Side-chain replacements in a nanobody modelled against RecX

An arginine in a short loop of the regulatory protein RecX stands out in an otherwise largely helical site, because the starting nanobody meets it with a backbone hydrogen bond, an aromatic ring and a salt bridge. The target comes from Gammaproteobacteria, and the binder is a VHH of 122 residues. All complexes described here are computer models, and every binding outcome is a prediction drawn from them rather than a measurement.

Target sequence: MIWTRTSKTTGGASADRQTVEPAAIRAKALELLARREHARLELRQKLVQRGFPAECIDPVLDQLAKEHLLDESRYAELYACSRAGKGYGPLRIARELRERGVSQELVDQTLSKLEDDWPLNLRELHRKRFKSLIPAHATERMQQIRVFRQHGFTLEQIKHLFDLTT

Starting nanobody: EVQLQASGGGFVQPGGSLRLSCAASGSISSRIPIGWFRQAPGKEREFVSAILTRSGGRSYYADSVKGRFTISRDNSKNTVYLQMNSLRAEDTATYYCAPIADAFENEDFRYWGQGTQVTVSS

The two are predicted to dock like this:
Amino acid sequence: MIWTRTSKTTGGASADRQTVEPAAIRAKALELLARREHARLELRQKLVQRGFPAECIDPVLDQLAKEHLLDESRYAELYACSRAGKGYGPLRIARELRERGVSQELVDQTLSKLEDDWPLNLRELHRKRFKSLIPAHATERMQQIRVFRQHGFTLEQIKHLFDLTT
Amino acid sequence: EVQLQASGGGFVQPGGSLRLSCAASGSISSRIPIGWFRQAPGKEREFVSAILTRSGGRSYYADSVKGRFTISRDNSKNTVYLQMNSLRAEDTATYYCAPIADAFENEDFRYWGQGTQVTVSS
Repeated sequence: MIWTRTSKTTGGASADRQTVEPAAIRAKALELLARREHARLELRQKLVQRGFPAECIDPVLDQLAKEHLLDESRYAELYACSRAGKGYGPLRIARELRERGVSQELVDQTLSKLEDDWPLNLRELHRKRFKSLIPAHATERMQQIRVFRQHGFTLEQIKHLFDLTT
Repeated sequence: EVQLQASGGGFVQPGGSLRLSCAASGSISSRIPIGWFRQAPGKEREFVSAILTRSGGRSYYADSVKGRFTISRDNSKNTVYLQMNSLRAEDTATYYCAPIADAFENEDFRYWGQGTQVTVSS
């Protein structure tokens, strides 16, 4: 009576691939989520790096999303607020969230929750970087605009900042 | 340049209560999202709770503490509180507070300070 443990393999001669129990993937995913919120893409990539097959991961992540244990809305808000607290504006945060796999619709919803905060955050950045100095000359004004644009604030927001200081 | 210091830990029996404090130096700490994290011996750090900065700021909780823990913020004192009720042995850990950004950027506990010990035991 001899038998061999069967590996699930697509197109290969290797016998090293094994059936992965969804519970093992779920346990690792929950361990990672216990540390902090994750975007789906980020969590998927970490599970792939740990050796789980991608086709086995996706159904587990779908179930965790249905249970609200994986929640990109919570992730996006925590991420956006943390970046805004570092002085970044909506254009940069939107780009960063999209790079992390958050849908454009969710990015827009998330950033709209911060709409009242952008003027205050820009004023704080102005205070920190320029001591709230009103630019007296075109060269200084362009220098300040460049910094604020690099941090991801819109020209409309920057104009509003300068109008309030006149 | 913001320094966060967790305090208020101690020994408590199961079912008891403690309130942790996270005091910030510097004026900008009142405008950043703050989280509580904990680490039991031999385990990895885990998220406990977070509070956002905006008016009526949203609070987030790990499922293991929902209904038992309450996070709050007093911006006039630059302090975030974690009220812990109905404590269980599994809540035994060193508790750390940190800007939420540190959880996304730096997961090395060495940079989060010493924390405050909470021990729940009979």

Residues are numbered sequentially along each chain, without an antibody numbering scheme, and replacements are always in the binder. At the outset, binder CDR3 lays F104 against target R36, Y75, L78 and Y79, while CDR2 faces the helix bearing target E77 and C81. The framework also takes part, with binder E44 paired to target R35 and binder F47 hydrogen-bonded to target A34 through their backbones. Each mutant is made from, and compared with, the best design so far, called the reference.

The first mutant carries A to E at position 101, in CDR3, and the predicted effect is negative. The alanine only grazes target S82 and K86, whereas the glutamate forms a salt bridge with target R83 and lies against K86. Binder E105, however, loses its own salt bridge to K86. The new carboxylate may simply compete for a basic patch that is already served. The starting design remains the reference.

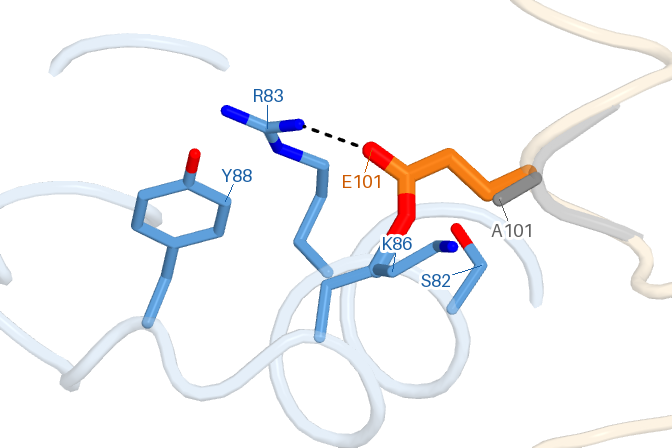
A to E at position 101 beside target S82, R83, K86 and Y88, with the old side chain in gray, the new one in orange and target residues in blue. Only one of the repeated predictions is pictured each time, with dashes for its possible hydrogen bonds; some don't hold up in repeat predictions, and the text doesn't count them.

With S to F at position 55 in CDR2 and N to D at position 106 in CDR3, the modelled interface improves. Neither original residue has a steady contact. The phenylalanine settles among target E77, C81, T110, K113 and L114, where a broad ring can cover both nonpolar groups and the aliphatic stems of charged residues. The aspartate forms salt bridges with target R36 and K46, although it also lies near the like-charged target E42. Meanwhile binder E105 loses its bridge to target R83, and binder E107 its bridge to R36. Both replacements plausibly help, but their shares cannot be separated. They are carried forward together as the new reference.

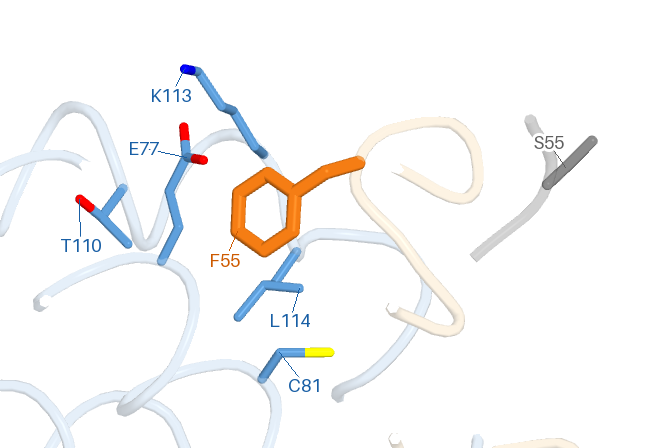
S to F at position 55 with target E77, C81, T110, K113 and L114, the old binder being superposed on the new pose.

A to S at position 50, in CDR2, gives a mutant that is expected to be a weaker binder. Either side chain makes only marginal contact with target L78, so the contacts do not explain the result, though a hydroxyl may be poorly suited to the neighbourhood of a leucine. Alanine is retained.

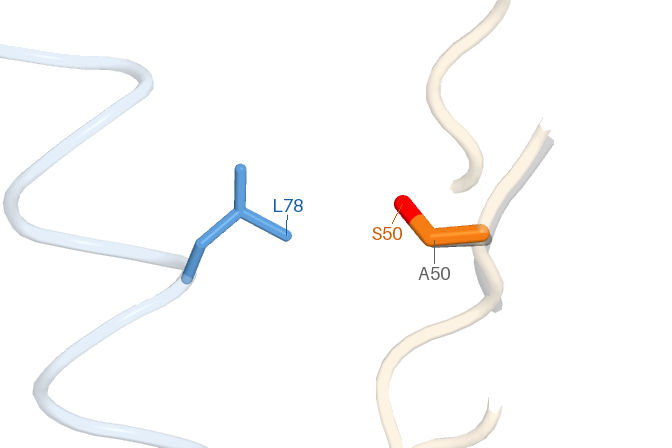
A to S at position 50, next to target L78.

When R is changed to H at position 58, also in CDR2, the modelled interface deteriorates. The arginine forms a salt bridge with target E77, while the shorter, mostly uncharged histidine scarcely reaches it. The replacement does remove a positive charge from near target K113, but the ion pair appears to be worth more than that relief. The reference is unchanged.

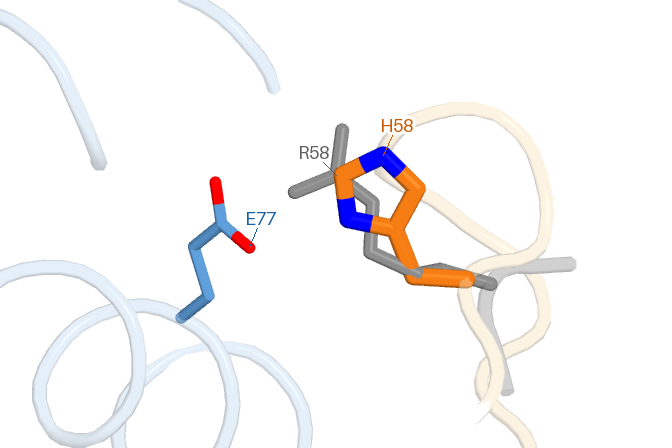
R to H at position 58, shown with target E77.

The next mutant combines R to F at position 31 in CDR1 with F to Y at position 104 in CDR3, and its predicted effect is negative. Binder F31 trades the arginine's hydrogen bond to target N121 for nonpolar contact with target A84, G85, D117 and N121. The tyrosine leaves the pocket formed by target R36, Y75, L78 and Y79 and lies instead against target R83, E96 and R100, hydrogen-bonding to E96. Binder D106 also loses its salt bridges to target R36 and K46. This displacement of CDR3 is a likely cost, although it cannot be assigned to one replacement. Neither is kept.

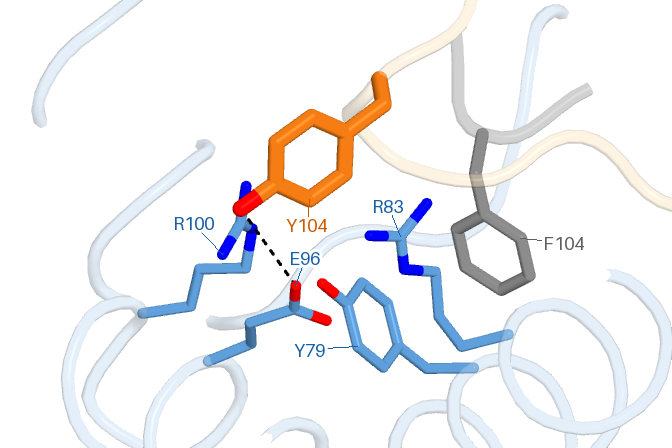
F to Y at position 104 with target Y79, R83, E96 and R100, the old binder being superposed on the new pose.

P to I at position 33 in CDR1, together with L to I at position 52 in CDR2, is expected to make a much weaker binder. The contacts change little. Position 33 shifts from target C81 and S82 to L78 and S82, and position 52 still touches target L78 and C81. Binder R54 leaves target L114 and gains a hydrogen bond to target N121, and binder D102 pairs with target K86. None of this accounts for so large a loss. Removing a proline and introducing beta-branched residues may disturb the shape of the loops. Both replacements are discarded.

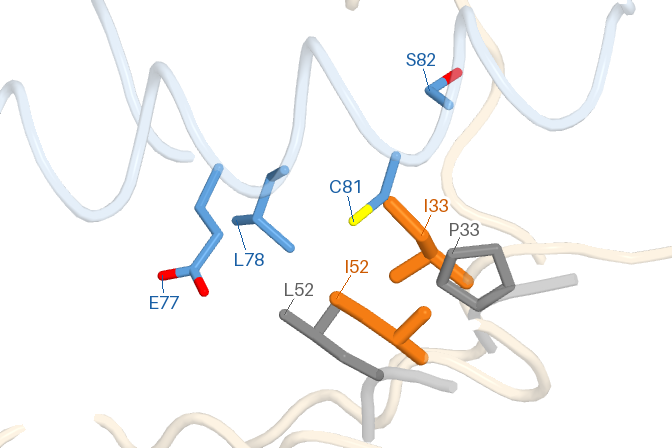
P to I at position 33 and L to I at position 52, with target E77, L78, C81 and S82.

For R to P at position 58, the predicted effect is negative. Proline makes no steady contact, so the salt bridge to target E77 disappears, and binder F55 also loses touch with target C81. Proline may constrain the CDR2 backbone, but the loss it shares with histidine is the ion pair, which suggests that this position needs a long, positively charged side chain. Arginine stays.

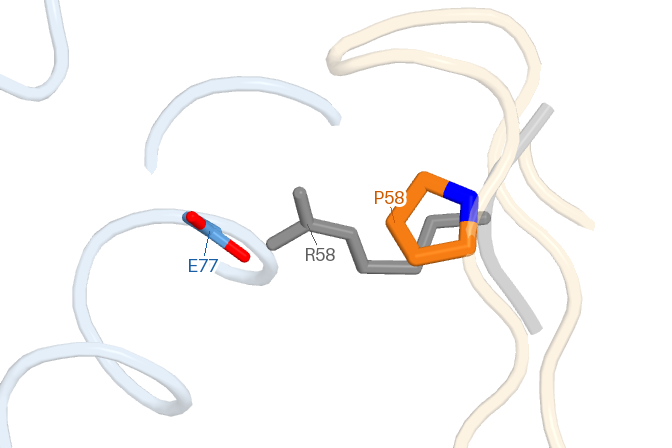
R to P at position 58, shown with target E77.

The modelled interface deteriorates sharply with F to I at position 104. Whereas the phenylalanine spans target R36, Y75, L78 and Y79, the isoleucine reaches only Y79. Since this is the sole replacement, hydrophobicity alone is evidently not enough here. A flat ring probably fills the space between the target's tyrosines and arginine in a way that a short, branched chain cannot. The reference stands.

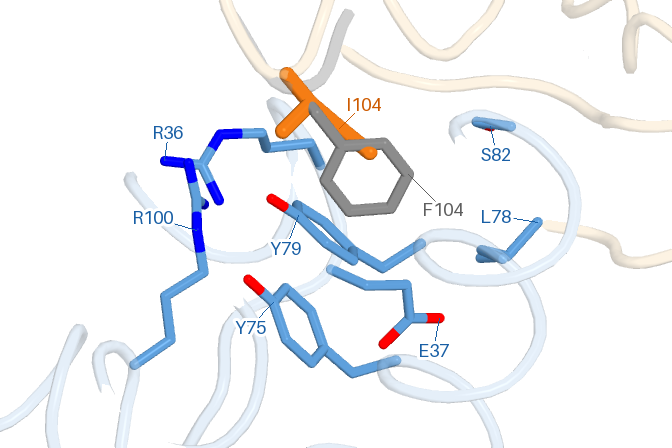
F to I at position 104 among target R36, E37, Y75, L78, Y79, S82 and R100.

A mutant with L to P at position 52 and F to M at position 104 is expected to be a far weaker binder. The proline keeps contact with target C81 but loses L78. The methionine still reaches target Y75, L78 and Y79, but not R36. A new salt bridge between binder D102 and target K86 does not compensate. Each replacement thins the nonpolar centre of the interface, and either could be the main cause. Neither is carried forward.

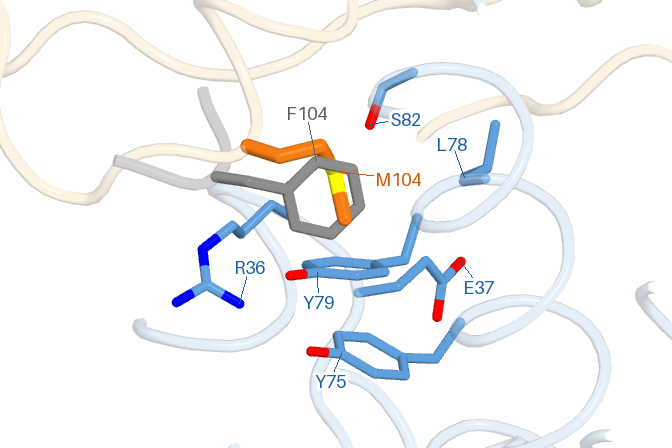
F to M at position 104 among target R36, E37, Y75, L78, Y79 and S82.

Replacing F with G at position 55 and D with Y at position 106 has a negative predicted effect. Glycine merely skims the target surface around E77, K113 and L114 that the ring had covered, and the tyrosine finds no steady partner. Binder E107 takes over the salt bridges to target R36 and K46, along with the proximity to target E42. That substitution may cushion the loss of the aspartate, while nothing stands in for the ring. The reference keeps F55 and D106.

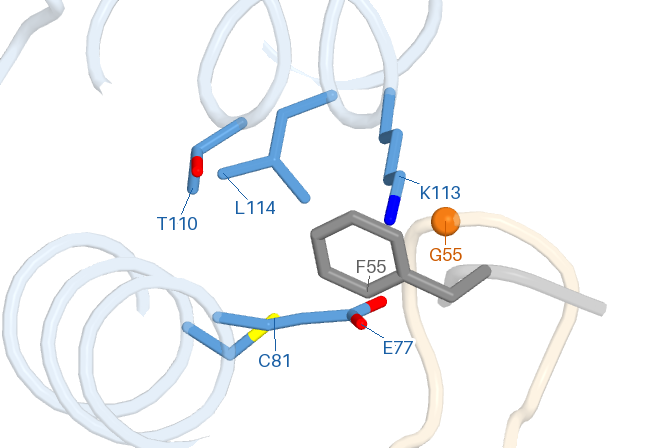
F to G at position 55 with target E77, C81, T110, K113 and L114.

With R to Y at position 31 and F to I at position 55, the modelled interface deteriorates markedly. The tyrosine gives up the hydrogen bond to target N121 and rests against target L120 and E124. The isoleucine has no steady contact with the patch that phenylalanine occupied. Both losses may contribute. Because the mutant with glycine at position 55 also vacates this patch and suffers less, the missing ring may not be the whole explanation. Both replacements are dropped.

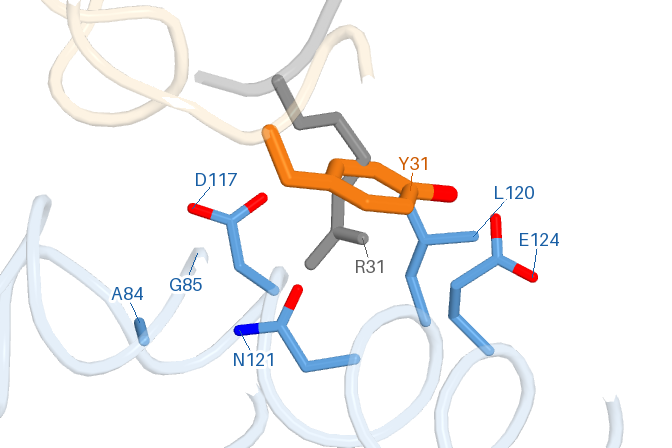
R to Y at position 31 with target A84, G85, D117, L120, N121 and E124.

I to T at position 100, in CDR3, yields a mutant that is expected to be a stronger binder. The isoleucine only brushes target S82. Threonine keeps the branched shape but adds a hydroxyl, which hydrogen-bonds to S82 while the side chain also touches target L78. Nearby, binder A101 closes onto S82 and binder E105 regains its salt bridge to target R83. Binder R31 reaches target L120, although binder Y60 loses contact with L78. A small, partly polar residue seems to match this serine-and-leucine surface well. The mutant becomes the reference.

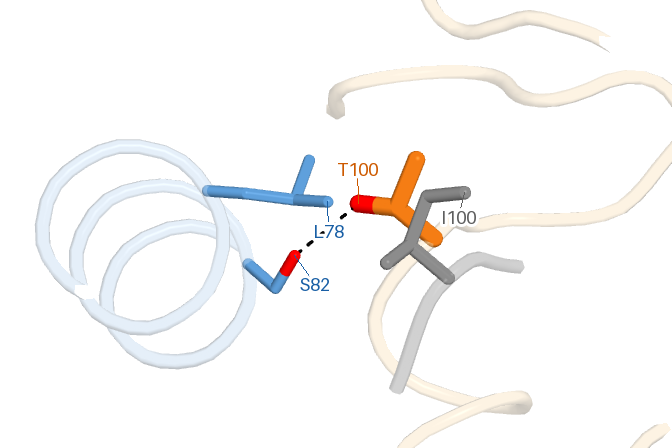
I to T at position 100 with target L78 and S82.

The predicted effect of F to W at position 104 is negative. Tryptophan retains target R36, Y75, L78 and Y79 and extends to E37, but it loses S82, which the phenylalanine touches in this reference. Binder R31 also slips off target L120. The larger ring may fit the pocket only by shifting its surroundings. Phenylalanine is kept.

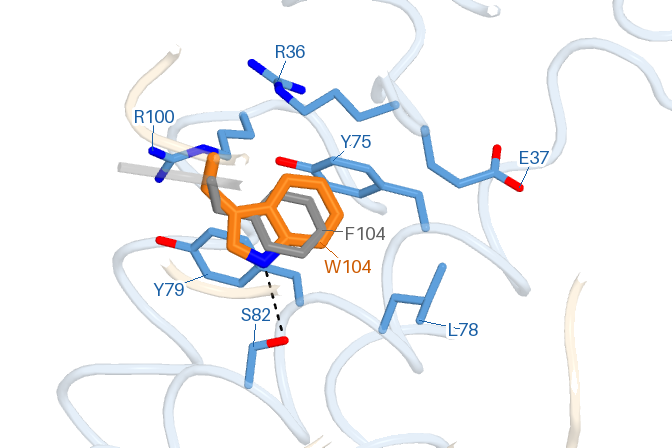
F to W at position 104 among target R36, E37, Y75, L78, Y79, S82 and R100.

On changing R to G at position 54, in CDR2, the modelled interface improves. The arginine lies along target C81, L114 and D117 and forms a salt bridge with D117, whereas glycine has only faint contact with them. The one gain is contact between binder S29 and target E124, so the contacts explain the result poorly. Glycine may ease the loop conformation next to binder F55, or remove bulk that hinders a close approach. This mutant is the new reference.

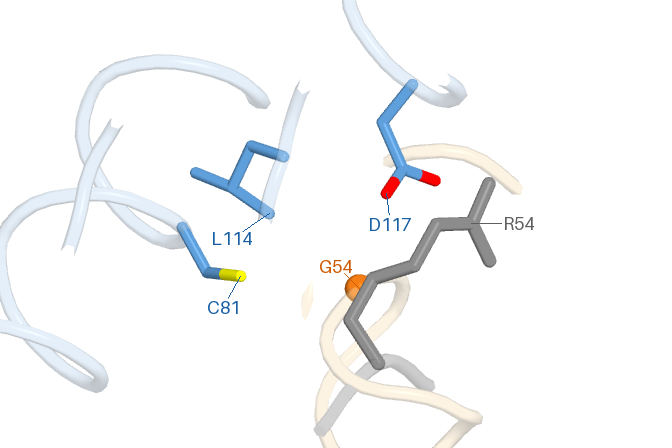
R to G at position 54 with target C81, L114 and D117.

F to W at position 104, now made in the reference containing G54, is expected to give a weaker binder. The indole again covers target R36, Y75, L78 and Y79 without reaching S82. In addition, the backbone hydrogen bond from binder A103 to target R36 is lost, as is the contact of binder S29 with target E124. This is consistent with a ring too large to sit in the pocket undisturbed, and the replacement is not adopted.

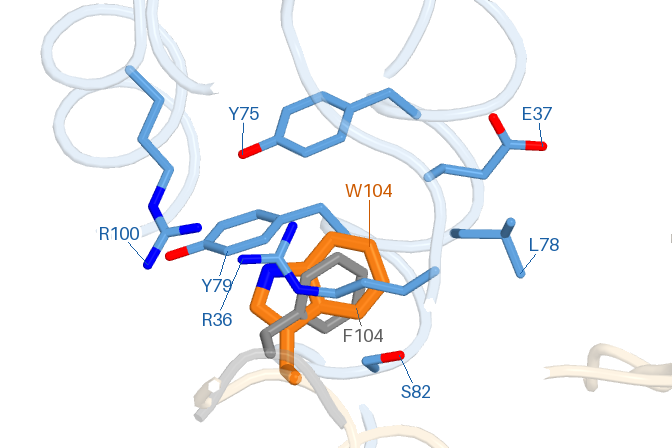
F to W at position 104 in the G54 background, with target R36, E37, Y75, L78, Y79, S82 and R100.

When F to W at position 104 is joined by D to G at position 108, also in CDR3, the modelled interface deteriorates. Position 108 has no steady target contact with either residue, and the tryptophan once more holds the pocket but misses target S82. Any flexibility that glycine adds is apparently insufficient to offset the larger ring. The reference is retained.

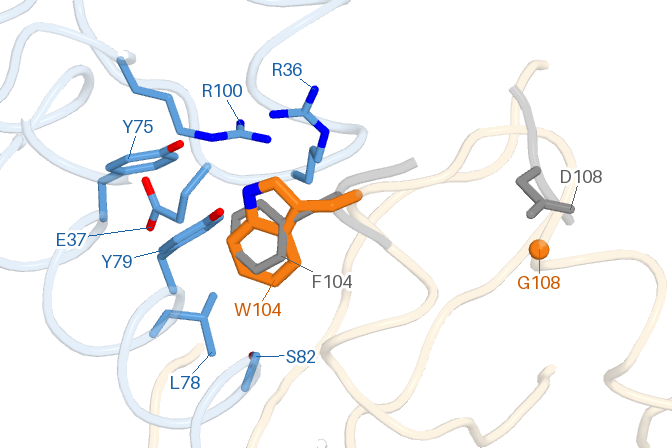
F to W at position 104 and D to G at position 108, with target R36, E37, Y75, L78, Y79, S82 and R100.

F to N at position 104 has a strongly negative predicted effect. The small polar amide makes no steady contact with the target, and the whole binder shifts its pose. Binder T100 loses its hydrogen bond to target S82, and binder S29 and R31 part from target E124 and L120, with only a new contact of binder Y60 on target E77 in return. Losses so far from the replacement suggest that the phenylalanine anchors the binder's orientation. Asparagine is rejected.

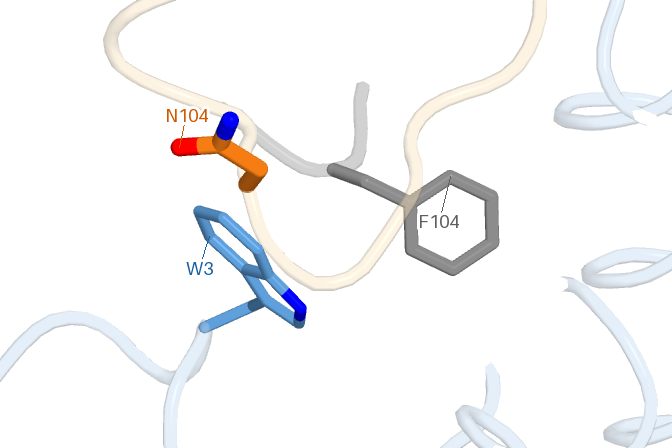
F to N at position 104 with target W3, the old binder being superposed on the new pose.

The best design overall therefore carries R to G at position 54, S to F at position 55, I to T at position 100 and N to D at position 106. It is expected to be a much stronger binder than the starting nanobody, and its interface is modelled with confidence.

Final nanobody: EVQLQASGGGFVQPGGSLRLSCAASGSISSRIPIGWFRQAPGKEREFVSAILTGFGGRSYYADSVKGRFTISRDNSKNTVYLQMNSLRAEDTATYYCAPTADAFEDEDFRYWGQGTQVTVSS

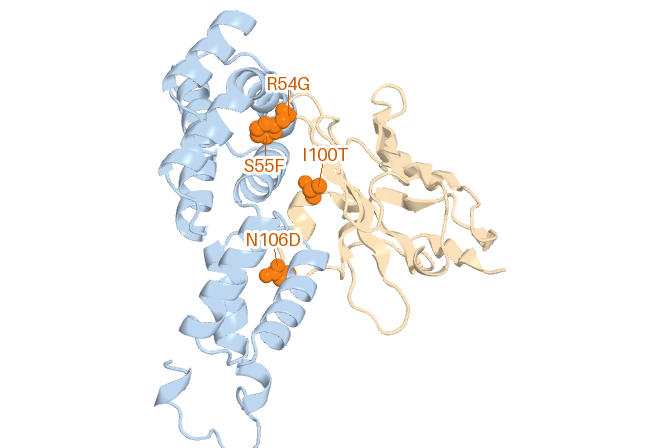
The whole final complex, with the target in pale blue, the binder in pale orange and the side chains that differ from the start as orange spheres.

Against this target, the predictions favor above all a phenylalanine at binder position 104, seated among target R36, Y75, L78, Y79 and S82. They also favor phenylalanine at position 55, over the patch from target E77 and C81 to L114, and aspartate at position 106, facing target R36 and K46, although neither is tested alone. Position 58 does best with arginine to pair with target E77, position 100 with a small hydroxyl-bearing residue for target S82, and position 54 with glycine rather than arginine. Around these, the best model retains binder R31 against target D117, L120 and N121, binder P33 and L52 near target C81, and the framework contacts with target A34, R35 and the E77 helix.

The predictions disfavor a larger ring, a short aliphatic chain or a polar amide at position 104, loss of the charge at position 58, serine at position 50 and glutamate at position 101. Aromatic residues at position 31 and replacements at positions 33 and 52 fare poorly as well, but only in combinations that leave their own effects uncertain. A salt bridge is not in itself a predicted gain, since adding one at position 101 accompanies a poorer model and removing one at position 54 a better one.